The starting design is a 76-residue minibinder that lays its first helix along a largely helical face of an arginine transporter from Loktanella, with its second and third helices adding contacts on either side.

Target sequence: MRIIFLGLALVTLNSCGAGVRGEMGKACMASGRSAANSALCSCVQKTANGTLTNRDQKLASTFFEDPQKAQDIRQSDSSTHEAFWTRYRKFTGQAERSCR

Starting binder: QNDDEKYSNALRYMAMALSLLIILYRAAGEKPSSKEEKELLKMLEKFKKELDKYPNAPGAKELKKFYEEFKKIVNQ

Folding the sequences together gives this model.
């Protein structure tokens, strides 16, 4: 009878680990920004999964830690950069609507 | 020609980084800390200087809208 309660430990929340383990969510949580929390960072990660490629997410995750280095990014292919910009605009629009 | 494209790309990356910070603060409804405010003001000043240098850069109108929105967040 006393061992029956072992199952209850699994029911306790895993919300902290759900969305924040992706590249964007981890960077969001690690950013030290006062607004960053697990709910917001999970929502940012979920939105990124639907709008950004894995390569996009890797690049954008660096913006959380050091946004001033973004201007140093080198892209030689204009069409690749334009496609990323288009996807990024969709990402930010959805995040602003969904992650309140 | 190609130089204008390279500067436009750099401006877009700066705007991407700034808009990510906007998501954090506007979505959460929180104001930046004093340290974060100083960082954001520095980035905004640099961004405006680059925009003013390249008024014909692709997407300059949209980038100016980002500047105005971001400035509002920081000035609150």
């Amino acid at each position: 009878m006393r061992i029956i309660f072992l199952g209850l430990a699994l029911v306790t929340l895993n919300s902290c680990g759900a969305g924040v383990r992706g590249e964007m969510g981890k960077a969001c949580m690690a950013s030290g920004r006062s607004a960053a929390n697990s709910a917001l960072c999970s929502c940012v990660q979920k939105t990124a999964n639907g709008t950004l490629t894995n390569r996009d997410q890797k690049l954008a995750s660096t913006f959380f830690e050091d946004p001033q280095k973004a201007q140093d990014i080198r892209q030689s292919d204009s069409s690749t950069h334009e496609a990323f910009w288009t996807r990024y605009r969709k990402f930010t629009g959805q995040a602003e609507r969904s992650c309140r | 020609q190609n130089d204008d494209e390279k500067y436009s790309n750099a401006l877009r990356y700066m705007a991407m980084a700034l808009s990510l910070l906007i998501i954090l603060y506007r979505a959460a409804g929180e104001k930046p800390s004093s340290k974060e405010e100083k960082e954001l003001l520095k980035m905004l000043e640099k961004f405006k200087k680059e925009l003013d240098k390249y008024p014909n850069a692709p997407g300059a109108k949209e980038l100016k809208k980002f500047y105005e929105e971001f400035k509002k967040i920081v000035n609150q």

All structures and outcomes here come from computer prediction, and none from an assay. Each variant is compared with the parent, the best design so far. Swapped residues belong to the binder, and the residues they touch belong to the target.

Problem: Ala27 rests against the target's Cys99. What does A27I do?

Solution: It is predicted to strengthen binding and is carried forward. Ile27 keeps Cys99 and also reaches Leu40, probably filling hydrophobic space that alanine leaves empty.

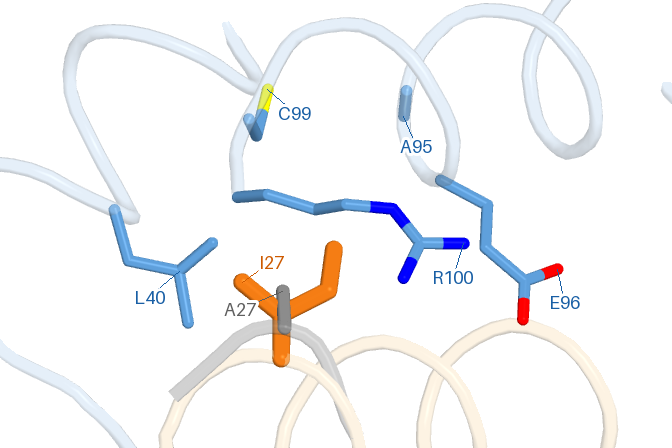
A27I near Leu40 and Cys99, with the old side chain gray, the new one orange and target residues blue. Here and below, any dashes link polar atoms that lie close in one sampled model; the discussion ignores those that don't recur across predictions.

Problem: Tyr25 packs against Arg33 and Ala35. How does Y25N fare?

Solution: Computed binding goes up, and this becomes the parent. Asn25 only grazes Ser34 and Ala35, while the binder's Arg26 now meets Glu96. Removing the ring may let the helix settle better.

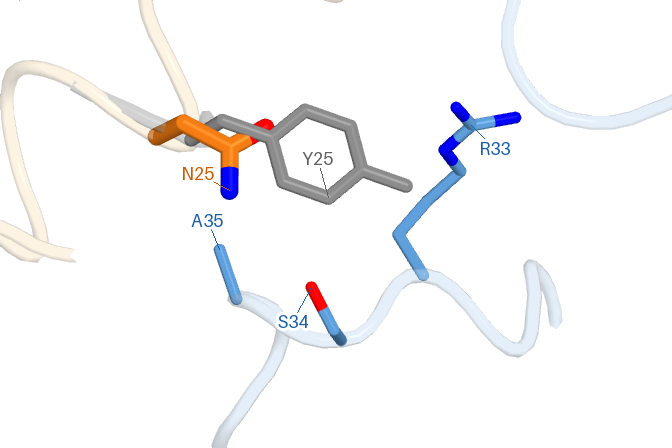
Y25N beside Arg33, Ser34 and Ala35.

Problem: Leu21 contacts Arg33 and Pro67, while Glu62 packs against Trp85, hydrogen-bonds to it and forms a salt bridge with Arg89. What follows from L21S with E62D?

Solution: The pair is predicted to be strongly deleterious. Ser21 only brushes Arg33, and Asp62 hardly reaches Trp85. Both are probably too short, though their effects cannot be separated.

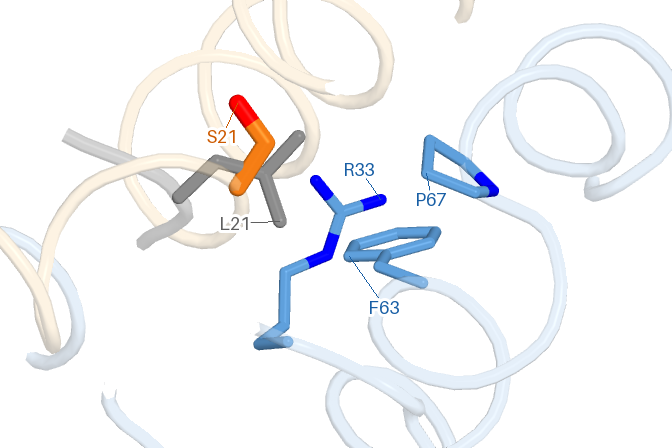
L21S with Arg33, Phe63 and Pro67.

Problem: Tyr13 sits among Ala70, Ile73, Gln75 and Phe84 and hydrogen-bonds to His81. Leu20 lies against Phe63, Phe64 and Phe91, and Leu21 against Arg33 and Pro67. What about Y13F, L20E and L21P together?

Solution: Computed binding falls sharply, and no reliable complex emerges. The lost hydroxyl, the charge among aromatic rings and the helix-breaking proline could each contribute.

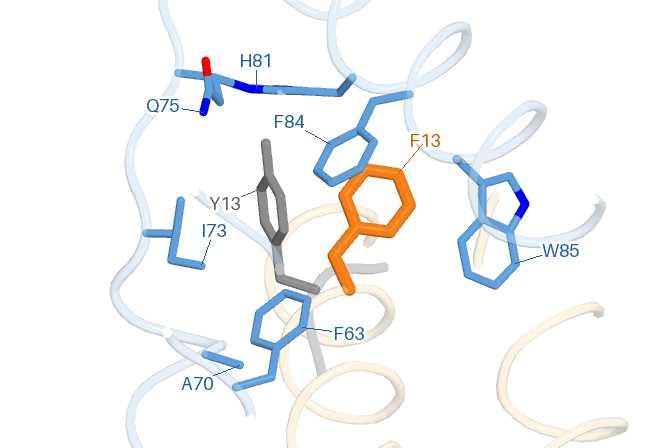
Y13F overlaid on the parent's pose, near Ile73, His81 and Phe84.

Problem: Glu62 engages both Trp85 and Arg89. What is the effect of E62H?

Solution: It is predicted to weaken binding. His62 hydrogen-bonds to Arg89 but gives up the salt bridge and Trp85, suggesting that glutamate's charge and reach suit this spot.

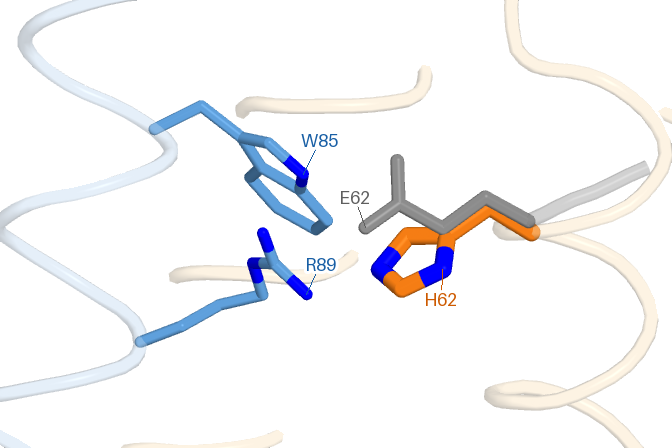
E62H beside Trp85 and Arg89.

Problem: Glu39, on the second helix, forms a salt bridge with Arg33. What happens with E39K?

Solution: Computed binding drops steeply. Lys39 finds no lasting partner, presumably because reversing the charge turns attraction to the arginine into repulsion.

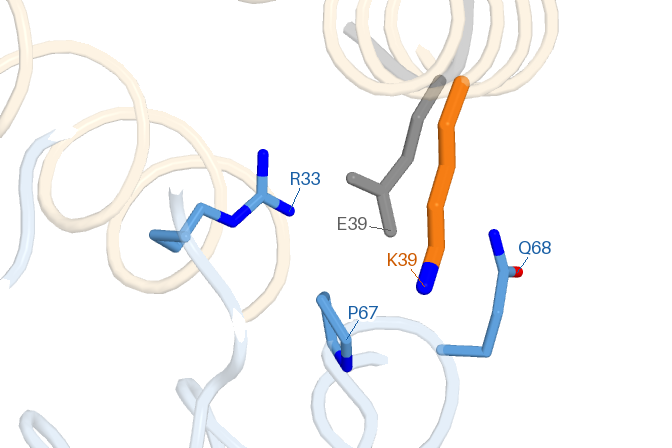
E39K near Arg33, Pro67 and Gln68.

Problem: Met14 leans on Gln71. What does M14D do?

Solution: It is predicted to weaken binding greatly, leaving the binder's placement uncertain. A short, charged side chain probably cannot replace methionine's nonpolar packing.

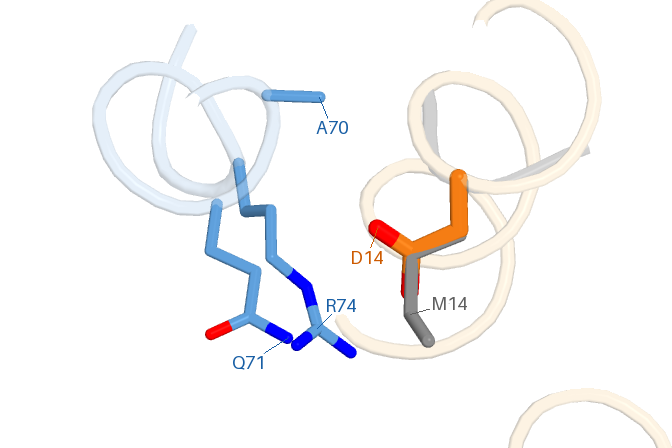
M14D near Ala70, Gln71 and Arg74.

Problem: Leu24 packs against Arg33 and Phe64. How does L24E fare?

Solution: The swap is predicted to be highly deleterious, with no dependable docking arrangement. Although an arginine is nearby, burying a carboxylate beside Phe64 likely costs too much.

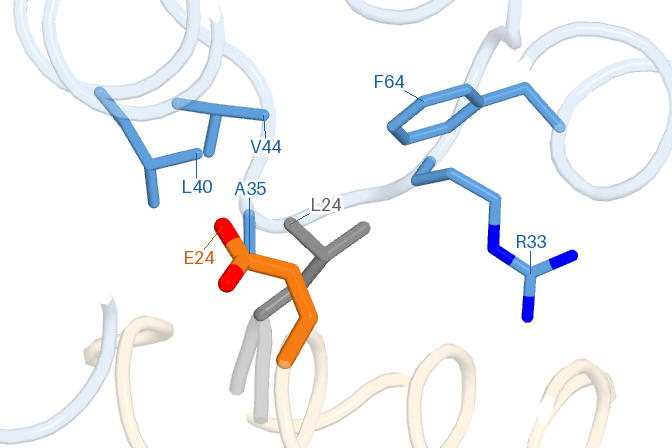
L24E overlaid on the parent's pose, near Arg33, Leu40 and Phe64.

Problem: Ala10 grazes Gln71, Ala15 lies against Trp85, and Ile27 now contacts Leu40, Ala95, Glu96 and Cys99. What comes of A10S, A15L and I27K?

Solution: Computed binding goes far down, and the complex cannot be modelled with confidence. Leu15 may crowd the tryptophan, or Lys27 may put charge in a mostly nonpolar site, but no swap is tested alone.

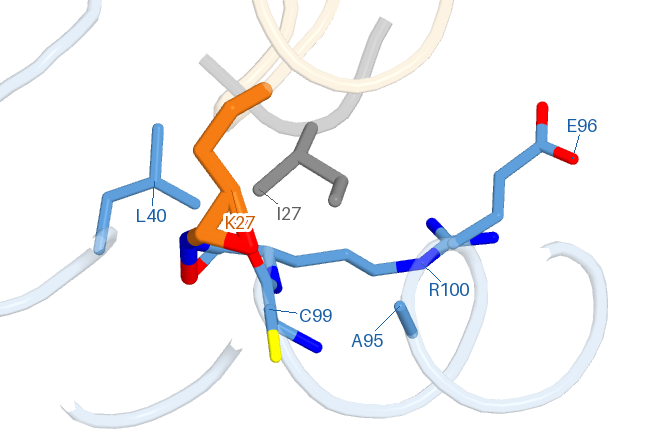
I27K among Leu40, Ala95, Glu96 and Cys99.

Problem: Ala28 touches the target's Ala35. What about A28N?

Solution: Predicted binding weakens severely, and no clear pose remains. The gap against this target loop may be too tight for a larger, polar residue.

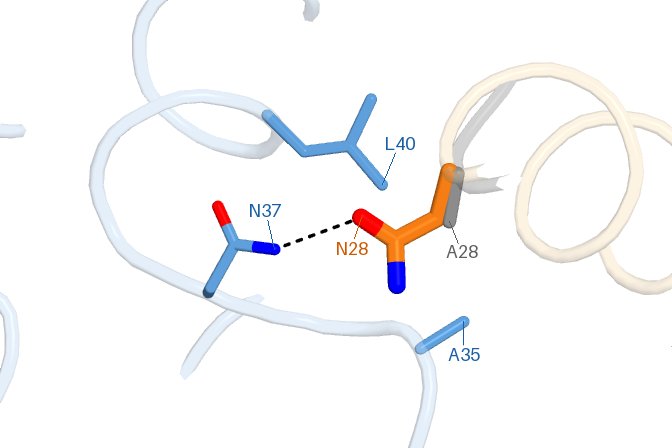
A28N near Ala35, Asn37 and Leu40.

Problem: Glu5 hydrogen-bonds to Ser78, Arg12 pairs with Glu82 and packs against Trp85, and Leu21 meets Arg33 and Pro67. What do E5D, R12K and L21F do together?

Solution: They are predicted to be strongly deleterious. Asp5 loses Ser78, while Lys12 and Phe21 keep the old partners. The contacts alone hardly explain so large a drop.

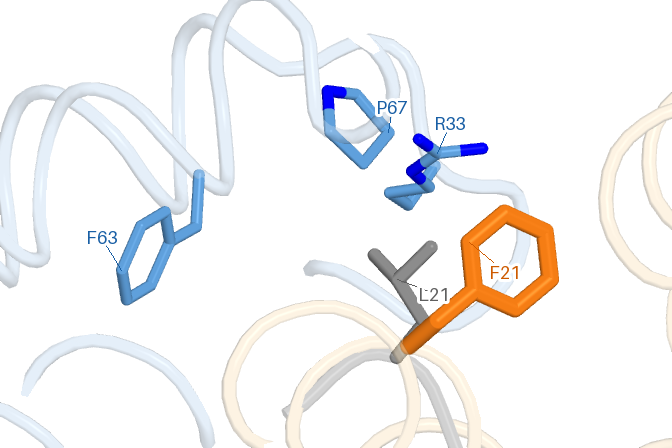
L21F with Arg33, Phe63 and Pro67.

Problem: Met43 covers Pro67 and Gln68, Lys46 hydrogen-bonds to Gln71, and Glu62 holds Trp85 and Arg89. What follows from M43K, K46E and E62D?

Solution: Computed binding declines steeply. Lys43 only skims Gln68, and Glu46 and Asp62 have no stable partners. Losing support from both flanking helices is a plausible cause.

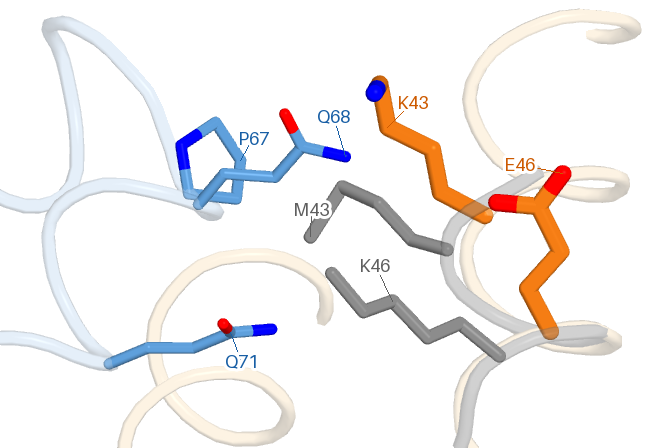
M43K and K46E near Pro67, Gln68 and Gln71.

Problem: Ala17 nestles against Phe63 and Pro67, and Ser19 lightly touches Tyr88 and Thr92. How do A17M and S19W fare?

Solution: The pair is predicted to weaken binding greatly, and no trustworthy pose is found. Added bulk at either position could hold the helix off the target.

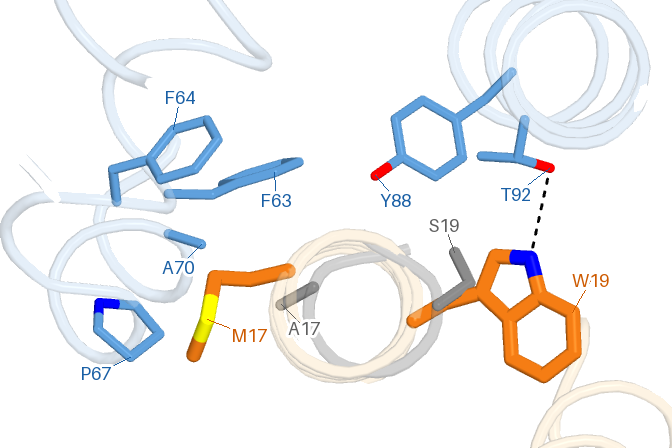
A17M and S19W near Phe63, Pro67, Tyr88 and Thr92.

Problem: Lys46 packs against Gln71 and hydrogen-bonds to it. What does K46R do?

Solution: It is predicted to be neutral, so the parent stays. Arg46 makes the same contacts, as seems reasonable for another long, positive side chain.

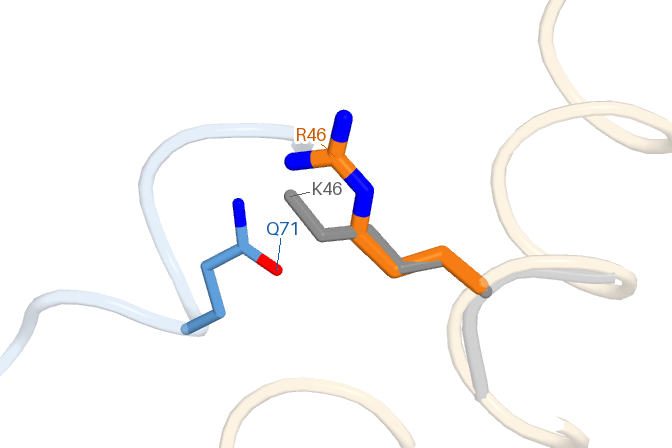
K46R beside Gln71.

Problem: Ala10 sits just within reach of Gln71, and Ala17 contacts Phe63 and Pro67. What happens with A10R and A17H?

Solution: Computed binding plunges, and the binder has no well-defined placement. Both variants that enlarge position 17 behave this way, hinting at crowding there, although each includes another swap.

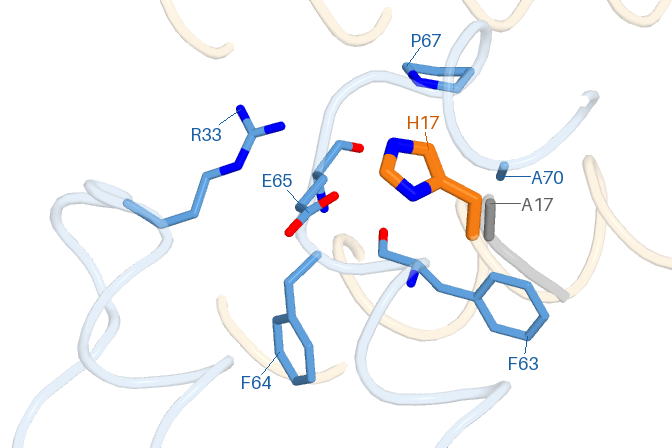
A17H near Phe63, Phe64 and Pro67.

Problem: Met14 packs against Gln71. What is the effect of M14S?

Solution: It is predicted to be highly deleterious. Ser14 still touches Gln71 and adds a hydrogen bond, but the binder's Lys46 loses its packing there. Together with the aspartate result, this suggests that methionine's length and nonpolar surface matter.

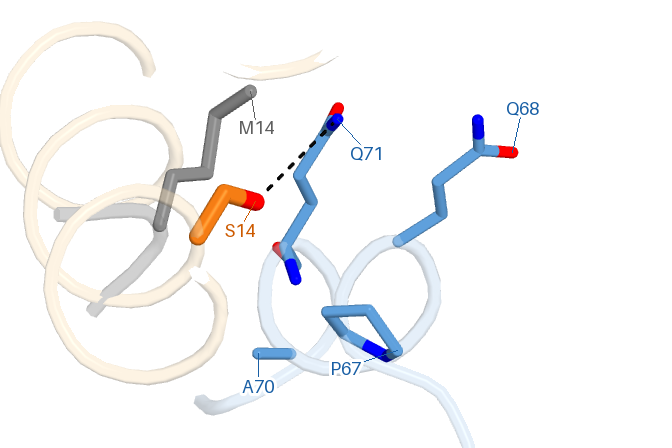
M14S near Pro67, Ala70 and Gln71.

Problem: Arg12 engages Glu82 and Trp85, and Ile27 contacts Leu40, Ala95, Glu96 and Cys99. What about R12Y with I27L?

Solution: Computed binding goes down sharply. Tyr12 packs against His81 and Trp85 without the salt bridge, and Leu27 misses Cys99. Either change in fit could be responsible.

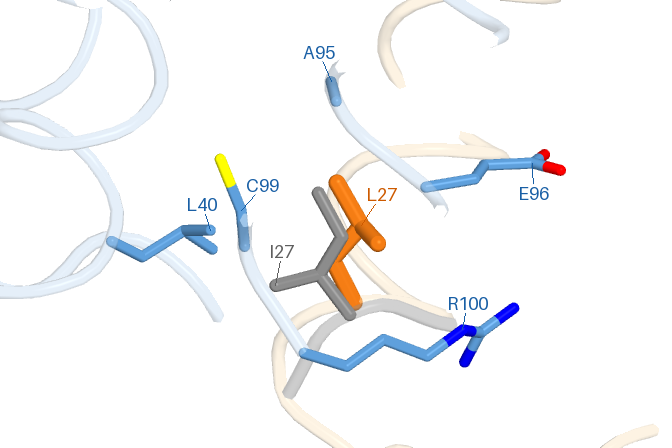
I27L among Leu40, Ala95, Glu96 and Cys99.

Problem: Ala10 grazes Gln71, and Leu11 has no lasting target contact. What do A10R and L11I do?

Solution: They are predicted to be beneficial and enter the parent. Arg10 packs against Gln71, while Ile11 stays clear of the target. The binder's Asn9 trades its hydrogen bond to His81 for one to Gln75, and its Arg12 loses the Glu82 salt bridge. Arginine's reach may help, though it is not isolated. Its tolerance here also points to His17 as the earlier difficulty.

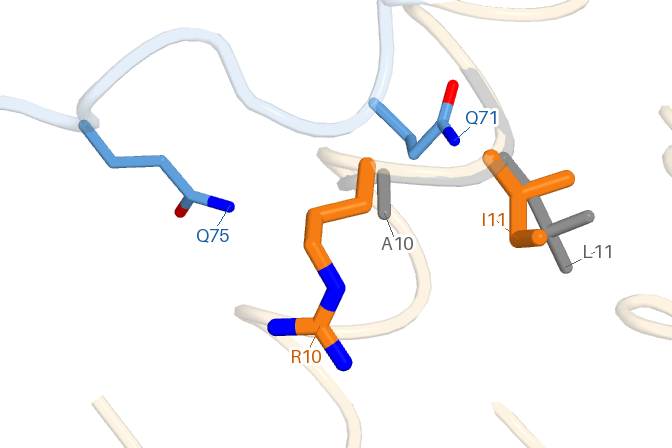
A10R and L11I with Gln71 and Gln75.

Problem: Ser19 brushes Tyr88 and Thr92, Ile23 packs against Thr92, and Ala57 lies in a loop with no stable target contact. What comes of S19E, I23L and A57I?

Solution: The set is predicted to strengthen binding and is kept. Glu19 forms a salt bridge with Arg89 and a hydrogen bond to Thr92, Leu23 touches both Thr92 and Glu96, and Ile57 remains out of contact. The added charge pairing and packing probably help, but the credit cannot be divided.

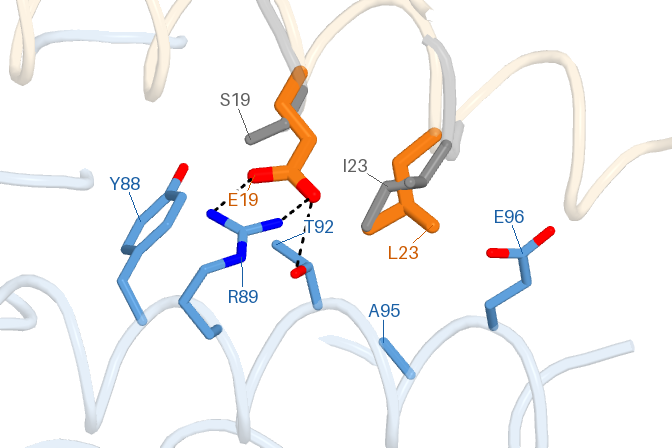
I23L and S19E near Arg89, Thr92 and Glu96.

This last variant is the best overall, carrying A10R, L11I, S19E, I23L, Y25N, A27I and A57I. Its modelled interface is confident, and its predicted binding is far stronger than the starting design's.

Final binder: QNDDEKYSNRIRYMAMALELLILLNRIAGEKPSSKEEKELLKMLEKFKKELDKYPNIPGAKELKKFYEEFKKIVNQ

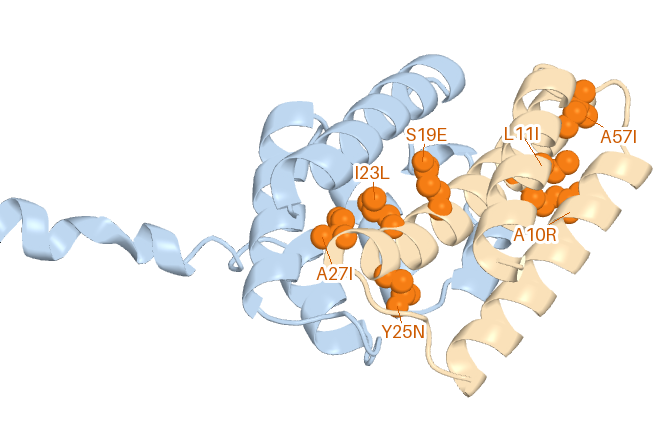
The final complex, with the target pale blue, the binder pale orange and side chains that differ from the start as orange spheres.

For this target, the predictions favor a helix with a hydrophobic face. The binder's Tyr13, Met16, Leu20 and Leu24 cover an aromatic surface formed by the target's Phe63, Phe64, Phe84, Trp85, Tyr88 and Phe91. Binder position 14 does best with methionine against Gln71, position 21 with leucine against Pro67, and position 27 with isoleucine between Leu40 and Cys99. Alanine suits position 28, and probably 15 and 17, while asparagine does better than tyrosine at 25.

Around that core, the predictions favor glutamates at binder positions 39 and 62, facing Arg33 and Trp85. Glutamate at 19, reaching Arg89, and arginine at 10, against Gln71, look useful but appear only alongside other swaps. Lysine and arginine serve equally at 46. The changes to avoid are charge in the hydrophobic core, short polar residues at 14, bulk at the close-fitting alanines, and a positive side chain at 39, opposite the target's Arg33.